Mutating a minibinder against an EthD domain-containing protein

The target is an EthD domain-containing protein from Actinomycetes.

Target sequence: MSEPNSAKPGVFLVRAEVRDDLRDDFDHWYETDHLPLVIKTLGATSGRRYWSVTNPGVHFAEYEFDDLDSLVEVVGSPRLQPLLDEFDSRWPDGVVRTREILEAAGAGR

Starting binder, 68 residues: MTALEIMNEIIALVEIPFTIKKVLILKKMEKSKDPEEKKELEKLYDETSKERFEAIDKLDEIFEKIKQ

In silico complex, binder last:
Amino acid sequence: MSEPNSAKPGVFLVRAEVRDDLRDDFDHWYETDHLPLVIKTLGATSGRRYWSVTNPGVHFAEYEFDDLDSLVEVVGSPRLQPLLDEFDSRWPDGVVRTREILEAAGAGR
Amino acid sequence: MTALEIMNEIIALVEIPFTIKKVLILKKMEKSKDPEEKKELEKLYDETSKERFEAIDKLDEIFEKIKQ
């Protein structure tokens, strides 16, 4: 390979376990406020949300980037912390999160 | 420092006061026992989100012009 991570897409993936009584409020807030804000703030190309069918109460937010290097830079930058602070203040308990930075590895049909 | 690193710093500096304001609104809503006050605070929260989004849009426009 001539250049690592050159022109490779990436995904910032956020998994949240949401307590059952918070689900409707979390769903509405994520749709109307948080998803568009994260897309804009981190410069993602797009974003998509999912509720897990197999693990009820688990939510995924998927933020797509055309360039993995840009994704790694932005997520490691000061842009991220204010988003985390707001999230934690809005959901002080009842929501547990993990985050992943994913390198595109292939696609199928 | 690269242009991208500078842009990241500027965007972070712009969003911090909006984040602080939204957090303070949330704390007031949590303490409030007045449904009318909560409704006004929700409106302010939503308006603050719109203002933050608009501020980032303006920065994006500026950065695009500088790249030209």
């Amino acid at each position: 390979m001539s250049e690592p991570n050159s022109a490779k897409p990436g995904v910032f993936l956020v998994r949240a376990e949401v307590r059952d009584d918070l689900r409707d409020d979390f769903d509405h807030w994520y749709e109307t406020d948080h998803l568009p804000l994260v897309i804009k703030t981190l410069g993602a190309t797009s974003g998509r949300r999912y509720w897990s069918v197999t693990n009820p109460g688990v939510h995924f937010a998927e933020y797509e980037f055309d360039d993995l290097d840009s994704l790694v830079e932005v997520v490691g930058s000061p842009r991220l912390q204010p988003l985390l602070d707001e999230f934690d203040s809005r959901w002080p308990d009842g929501v547990v999160r993990t985050r992943e930075i994913l390198e595109a590895a292939g696609a199928g049909r | 420092m690269t242009a991208l690193e500078i842009m990241n710093e500027i965007i972070a500096l712009v969003e911090i006061p909006f984040t602080i304001k939204k957090v303070l609104i949330l704390k007031k809503m949590e303490k409030s026992k007045d449904p009318e006050e909560k409704k006004e605070l929700e409106k302010l929260y939503d308006e603050t989100s719109k203002e933050r989004f608009e501020a980032i849009d303006k920065l994006d426009e500026i950065f695009e012009k500088i790249k030209q």

All structures and outcomes here are computer predictions, and none has been confirmed by experiment.

Problem 1. The starting binder is the first reference, the design to beat. After mutating its glutamate 15 to leucine, is it predicted to bind more or less avidly?

Solution. More avidly, it seems. Both side chains rest on the target's Pro82 from the binder's first helix, but leucine probably suits that nonpolar ring better than a carboxylate does. Nearby contacts also shift, and the binder's Ile56 reaches the target's Thr41. Leu15 enters the reference.

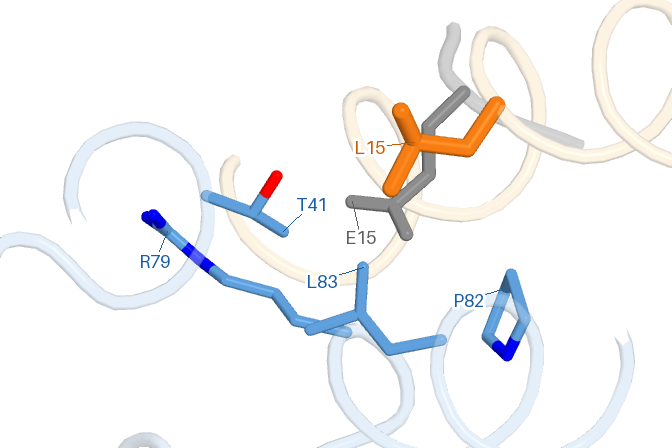
Glutamate 15 to leucine, with the old side chain gray, the new one orange, and the target's Thr41, Arg79, Pro82 and Leu83 blue. Only one of the repeated predictions is pictured each time, with dashes for its possible hydrogen bonds; the text goes by what most predictions agree on, which may be fewer bonds.

Problem 2. Suppose only variants with improved predicted binding are worth making. Does phenylalanine 53 to tyrosine qualify?

Solution. It doesn't; predicted binding is flat. Either ring, on the binder's second helix, lies against the target's Pro36 and Lys40, and the added hydroxyl finds no evident partner. Phe53 stays.

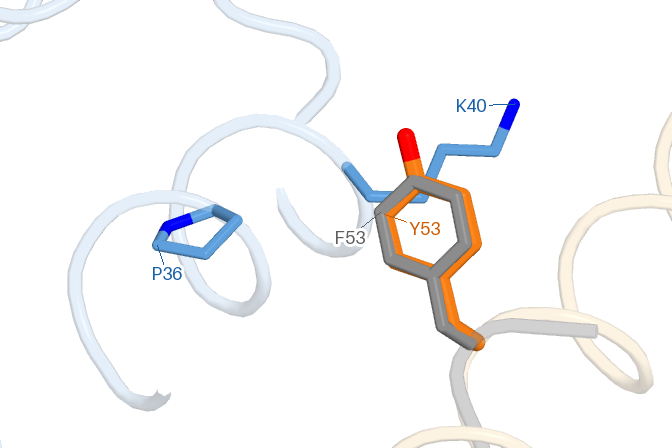
Phenylalanine 53 to tyrosine, with the target's Pro36 and Lys40.

Problem 3. Does isoleucine 11 to valine give better predicted affinity than the reference has?

Solution. Yes, better predicted affinity. This first-helix position leans on the target's Arg79 before and after, so the contacts do not explain the gain. The smaller side chain may simply fit more comfortably. Val11 is carried forward.

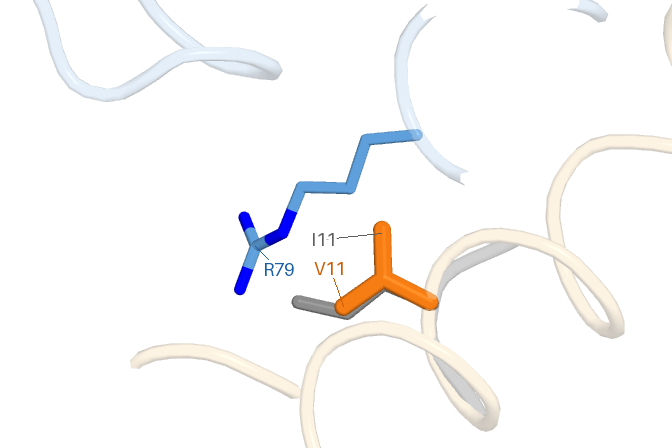
Isoleucine 11 to valine, with the target's Arg79.

Problem 4. After arginine 52 to glutamine and aspartate 60 to glutamate, how well is the binder expected to bind?

Solution. Probably better than before. On the second helix, Gln52 keeps the arginine's contact with the target's Leu37 and replaces its salt bridge to Glu86 with a hydrogen bond. Asp60 only grazes the target's Lys40, whereas the longer Glu60 forms a salt bridge with it. Either mutation could be responsible, and both join the reference.

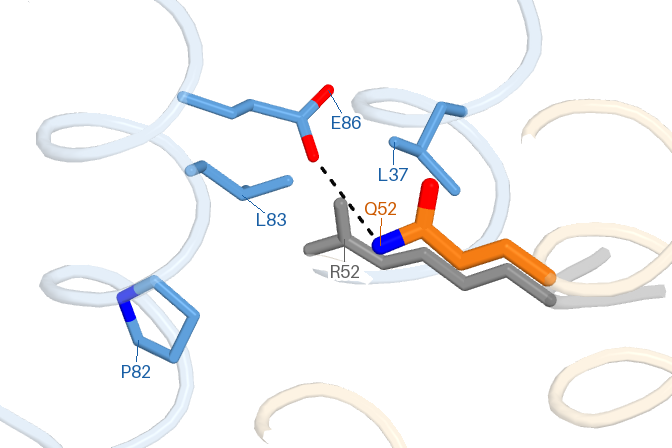
Arginine 52 to glutamine, with the target's Leu37, Pro82, Leu83 and Glu86.

Problem 5. After glutamine 52 to asparagine, is the binder predicted to bind more or less avidly?

Solution. Apparently neither; predicted binding looks unchanged. The shorter amide still touches the target's Leu37 but loses the hydrogen bond to Glu86, which the binder's Tyr45 now bonds to instead. The bond from position 52 therefore seems dispensable. The reference keeps Gln52.

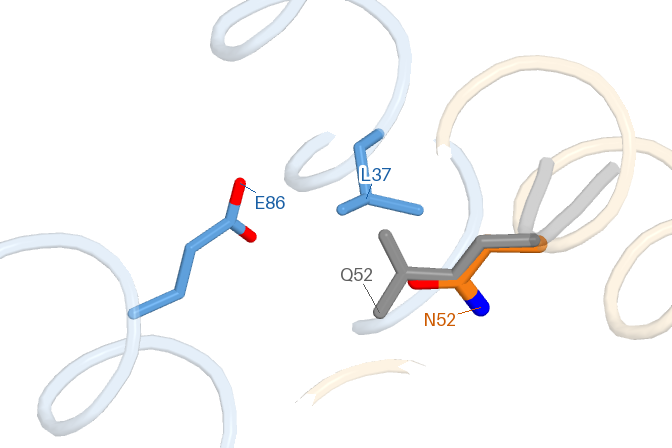
Glutamine 52 to asparagine, with the target's Leu37 and Glu86.

Problem 6. Does the combination of glutamate 5 to threonine, valine 11 to glutamate and tyrosine 45 to asparagine qualify as a predicted improvement?

Solution. It doesn't; predicted binding falls sharply. The binder can no longer be placed reliably, so only the old contacts offer clues. On the target, Glu73 is merely brushed by the binder's Glu5, while Arg79 supports Val11 and Trp29 hydrogen-bonds to Tyr45. A charge at position 11 or the loss of the tyrosine's reach could be costly, but this round cannot separate the causes. All three mutations are dropped.

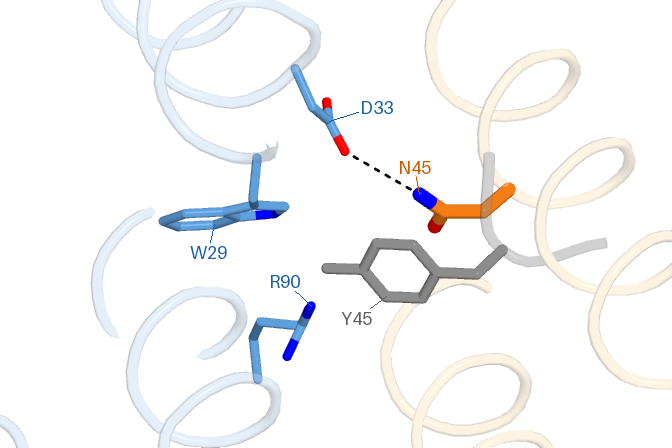
Tyrosine 45 to asparagine, with the target's Trp29, Asp33 and Arg90.

Problem 7. Do asparagine 8 to aspartate and threonine 19 to alanine together give better predicted affinity than the reference has?

Solution. No, about equal predicted affinity. Asn8, on the first helix, hydrogen-bonds to the target's Glu73 and Arg79. Asp8 makes a salt bridge with Arg79 but puts a negative charge beside Glu73, so attraction and repulsion may cancel. Ala19 still touches the target's Glu86 but gives up the threonine's contact with Pro82. Neither mutation is kept.

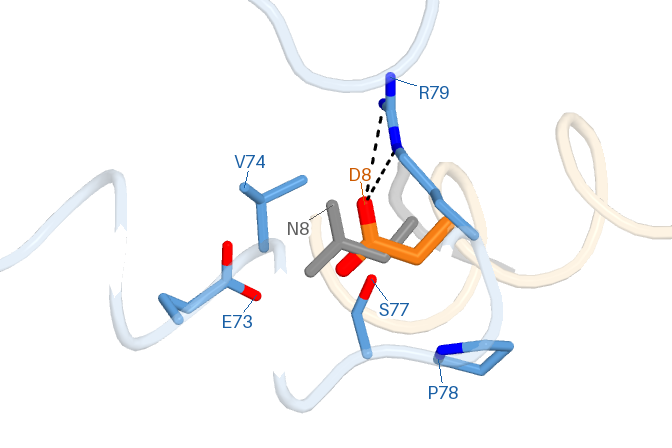
Asparagine 8 to aspartate, with the target's Glu73, Val74, Ser77, Pro78 and Arg79.

Problem 8. After tyrosine 45 to arginine, how well is the binder expected to bind?

Solution. Probably far less well than before. The tyrosine's hydrogen bond to the target's Trp29 disappears, and the arginine hardly reaches Trp29 or Asp33, despite the aspartate's opposite charge. The binder's Gln52 also loses its bond to the target's Glu86. A rigid ring holding a hydroxyl in place seems to matter here, which could also account for round 6. Tyr45 stays.

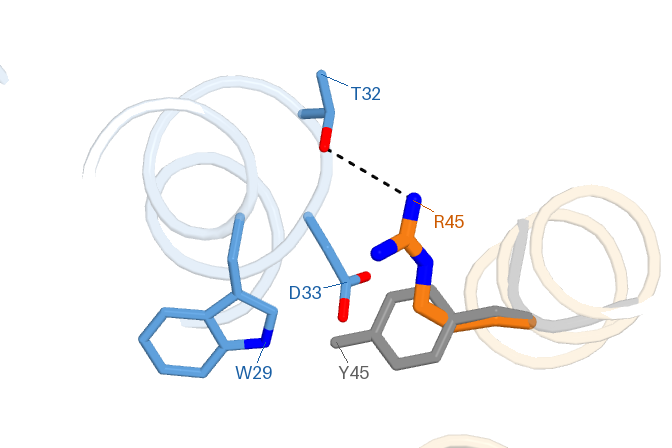
Tyrosine 45 to arginine, with the old binder laid onto the new pose and the target's Trp29, Thr32 and Asp33.

Problem 9. After valine 23 to alanine, isoleucine 56 to valine and glutamate 61 to lysine, is the binder predicted to bind more or less avidly?

Solution. More avidly, it seems. Ala23 retains little of the valine's contact with the target's Ser89. Val56 keeps the isoleucine's contact with the target's Lys40 and adds Thr41, while position 61 has no consistent partner in either form. The binder's Glu60 also moves its salt bridge from the target's Lys40 to Arg79. Smaller side chains may let the helices settle differently, but no single mutation can be credited. All three enter the reference.

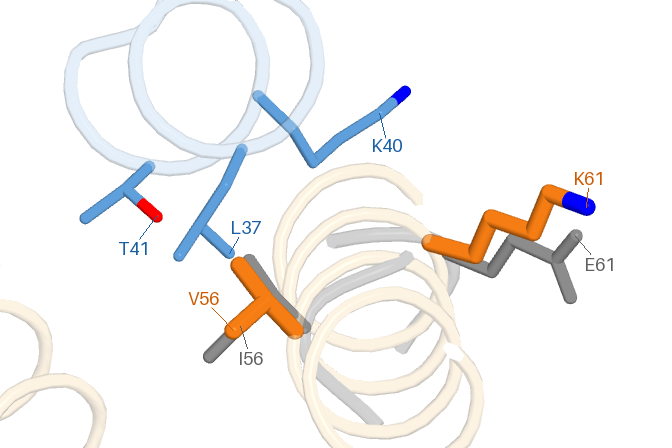
Isoleucine 56 to valine and glutamate 61 to lysine, with the target's Leu37, Lys40 and Thr41.

Problem 10. If only a predicted gain earns a place, does glutamate 9 to leucine qualify?

Solution. It doesn't; predicted binding holds level. Both side chains touch the target's Pro78 from the first helix. Unlike in round 1, putting leucine against a proline brings no benefit, perhaps because this spot is more exposed to water. Glu9 stays.

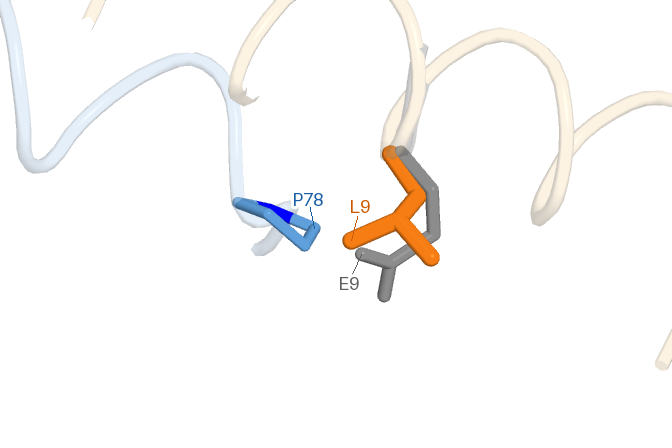
Glutamate 9 to leucine, with the target's Pro78.

Problem 11. Does asparagine 8 to aspartate, on its own, give better predicted affinity than the reference has?

Solution. No, about equal predicted affinity. Hydrogen bonds to the target's Glu73 and Arg79 again give way to a salt bridge with Arg79 and a like charge near Glu73, while contact with Ser77 persists. This supports the idea of an even trade. Asn8 stays.

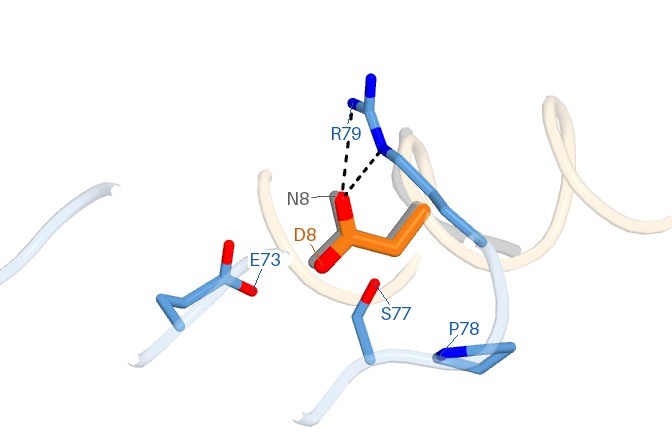
Asparagine 8 to aspartate, with the target's Glu73, Ser77, Pro78 and Arg79.

Problem 12. After aspartate 57 to glutamate, how well is the binder expected to bind?

Solution. Probably about as well as before. Asp57, on the second helix, forms a salt bridge with the target's Lys40, which the longer glutamate only skims. That bridge may be worth little, as is common for charge pairs exposed to water. The reference keeps Asp57.

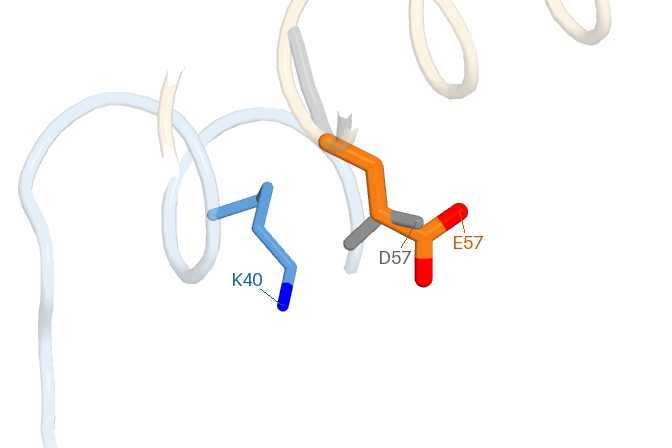
Aspartate 57 to glutamate, with the target's Lys40.

Problem 13. After asparagine 8 to aspartate, leucine 26 to glutamine and serine 49 to alanine, is the binder predicted to bind more or less avidly?

Solution. Apparently neither; predicted binding is much the same. Asp8 repeats its earlier trade. Gln26 keeps the leucine's contact with the target's Arg90 but loses Ser89, and Ala49 rests on the target's Asp33 without the serine's hydrogen bond. These losses seem tolerable, at least together. None of the mutations is kept.

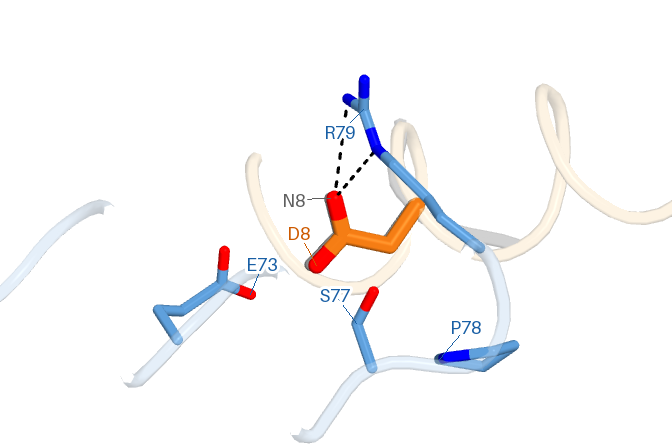
Asparagine 8 to aspartate, with the target's Glu73, Ser77, Pro78 and Arg79.

Problem 14. Does serine 49 to alanine, taken alone, qualify as a predicted improvement?

Solution. It doesn't; predicted binding is flat. Without a hydroxyl, this second-helix residue cannot hydrogen-bond to the target's Asp33 and now scarcely meets it. As round 13 suggests, the bond appears to add little. Ser49 stays.

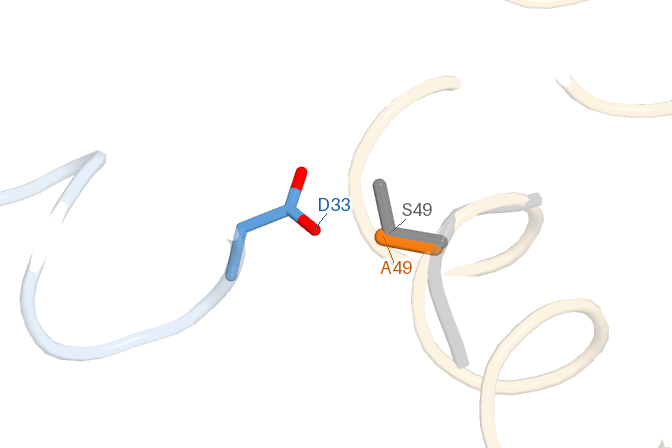
Serine 49 to alanine, with the target's Asp33.

Problem 15. Do leucine 15 to isoleucine and lysine 22 to leucine together give better predicted affinity than the reference has?

Solution. No, far poorer predicted affinity. No dependable bound arrangement emerges. In the reference, Leu15 sits on the target's Pro82 and Lys22 forms salt bridges with the target's Asp33 and Glu86. Leucine cannot balance those acids, a plausible cause, but isoleucine's branch near the backbone could also spoil the fit at position 15. Both mutations are discarded.

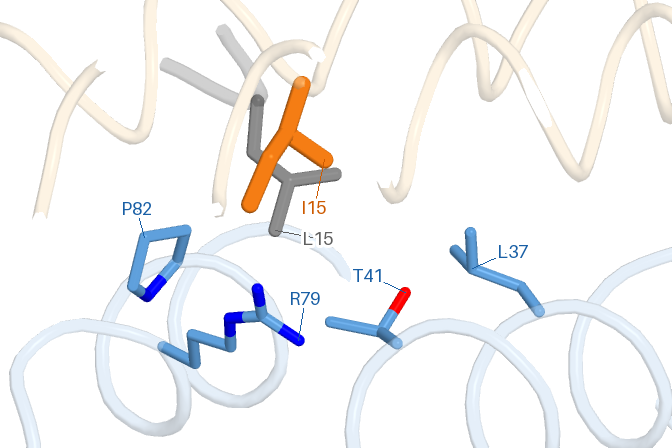
Leucine 15 to isoleucine, with the target's Leu37, Thr41, Arg79 and Pro82.

Problem 16. After asparagine 8 to arginine, how well is the binder expected to bind?

Solution. Probably much less well than before. Arg8 gains a salt bridge with the target's Glu73 but loses the asparagine's contacts with Ser77 and Arg79, and the binder's Leu4 leaves Glu73. Since asparagine and aspartate both suit this site, it likely needs a short side chain that can accept a hydrogen bond from Arg79. Arginine is long and shares that residue's charge. Asn8 stays.

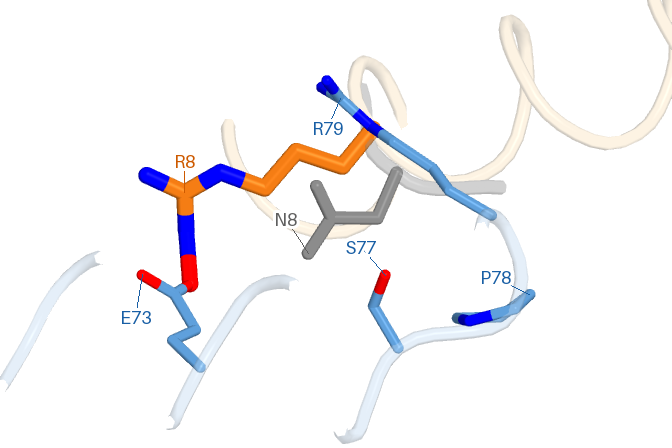
Asparagine 8 to arginine, with the target's Glu73, Ser77, Pro78 and Arg79.

Problem 17. After aspartate 57 to glutamine, is the binder predicted to bind more or less avidly?

Solution. Apparently neither; predicted binding looks unchanged. The neutral glutamine loses the salt bridge and makes only a glancing contact with the target's Lys40. The binder's Glu60 leaves the target's Arg79 to pair with Lys40, which may compensate, although round 12 already suggests the original bridge is expendable. Asp57 stays.

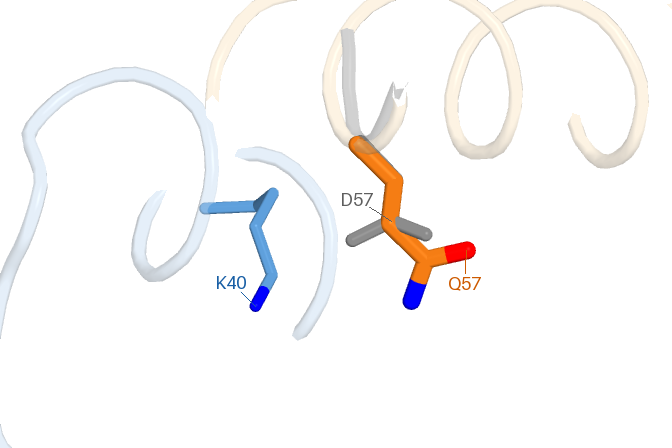
Aspartate 57 to glutamine, with the target's Lys40.

Problem 18. With room only for predicted gains, does leucine 4 to lysine qualify?

Solution. It doesn't; predicted binding stays level. Near the start of the first helix, lysine lies against the target's Glu73 just as leucine does. No salt bridge forms, which may be why the opposite charge does not help. Leu4 stays.

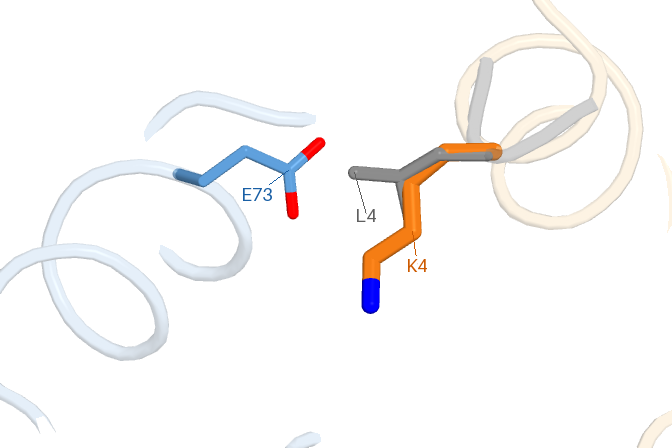
Leucine 4 to lysine, with the target's Glu73.

The best design overall is the reference from round 9, carrying Val11, Leu15, Ala23, Gln52, Val56, Glu60 and Lys61. It is predicted to bind far better than the starting binder, with a confidently modelled interface.

Final sequence: MTALEIMNEIVALVLIPFTIKKALILKKMEKSKDPEEKKELEKLYDETSKEQFEAVDKLEKIFEKIKQ

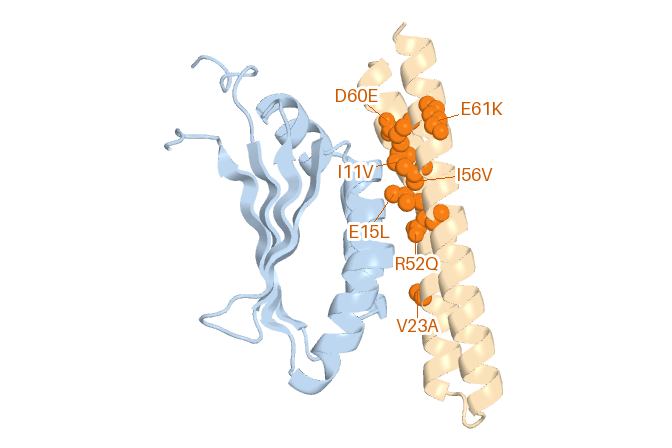
The whole final complex, with the target pale blue, the binder pale orange and the side chains that differ from the start as orange spheres.

For this target, the predictions favor two helices laid across a largely helical surface. On the binder's first helix, they favor leucine at 15 against the target's Pro82, a compact valine at 11 against Arg79, and asparagine or aspartate at 8 beside Glu73 and Arg79. Lysine at 22, pairing with the target's Asp33 and Glu86, looks worth keeping, though it is never changed alone.

On the second helix, they favor tyrosine at 45 for its hydrogen bond to the target's Trp29. They accept either amide at 52 against Leu37, and phenylalanine or tyrosine at 53 over Pro36 and Lys40. Valine at 56 and glutamate at 60 belong to favored combinations, with their individual worth unresolved. Binder positions 4, 9, 49 and 57 tolerate the substitutions tried without benefiting.

The predictions argue against arginine at 8 or 45, and against both combinations that leave the binder without a reliable pose, one replacing Glu5, Val11 and Tyr45 and the other Leu15 and Lys22. An opposite charge near a target residue is not enough to improve predicted binding; the side chain's size and shape seem to need to fit as well.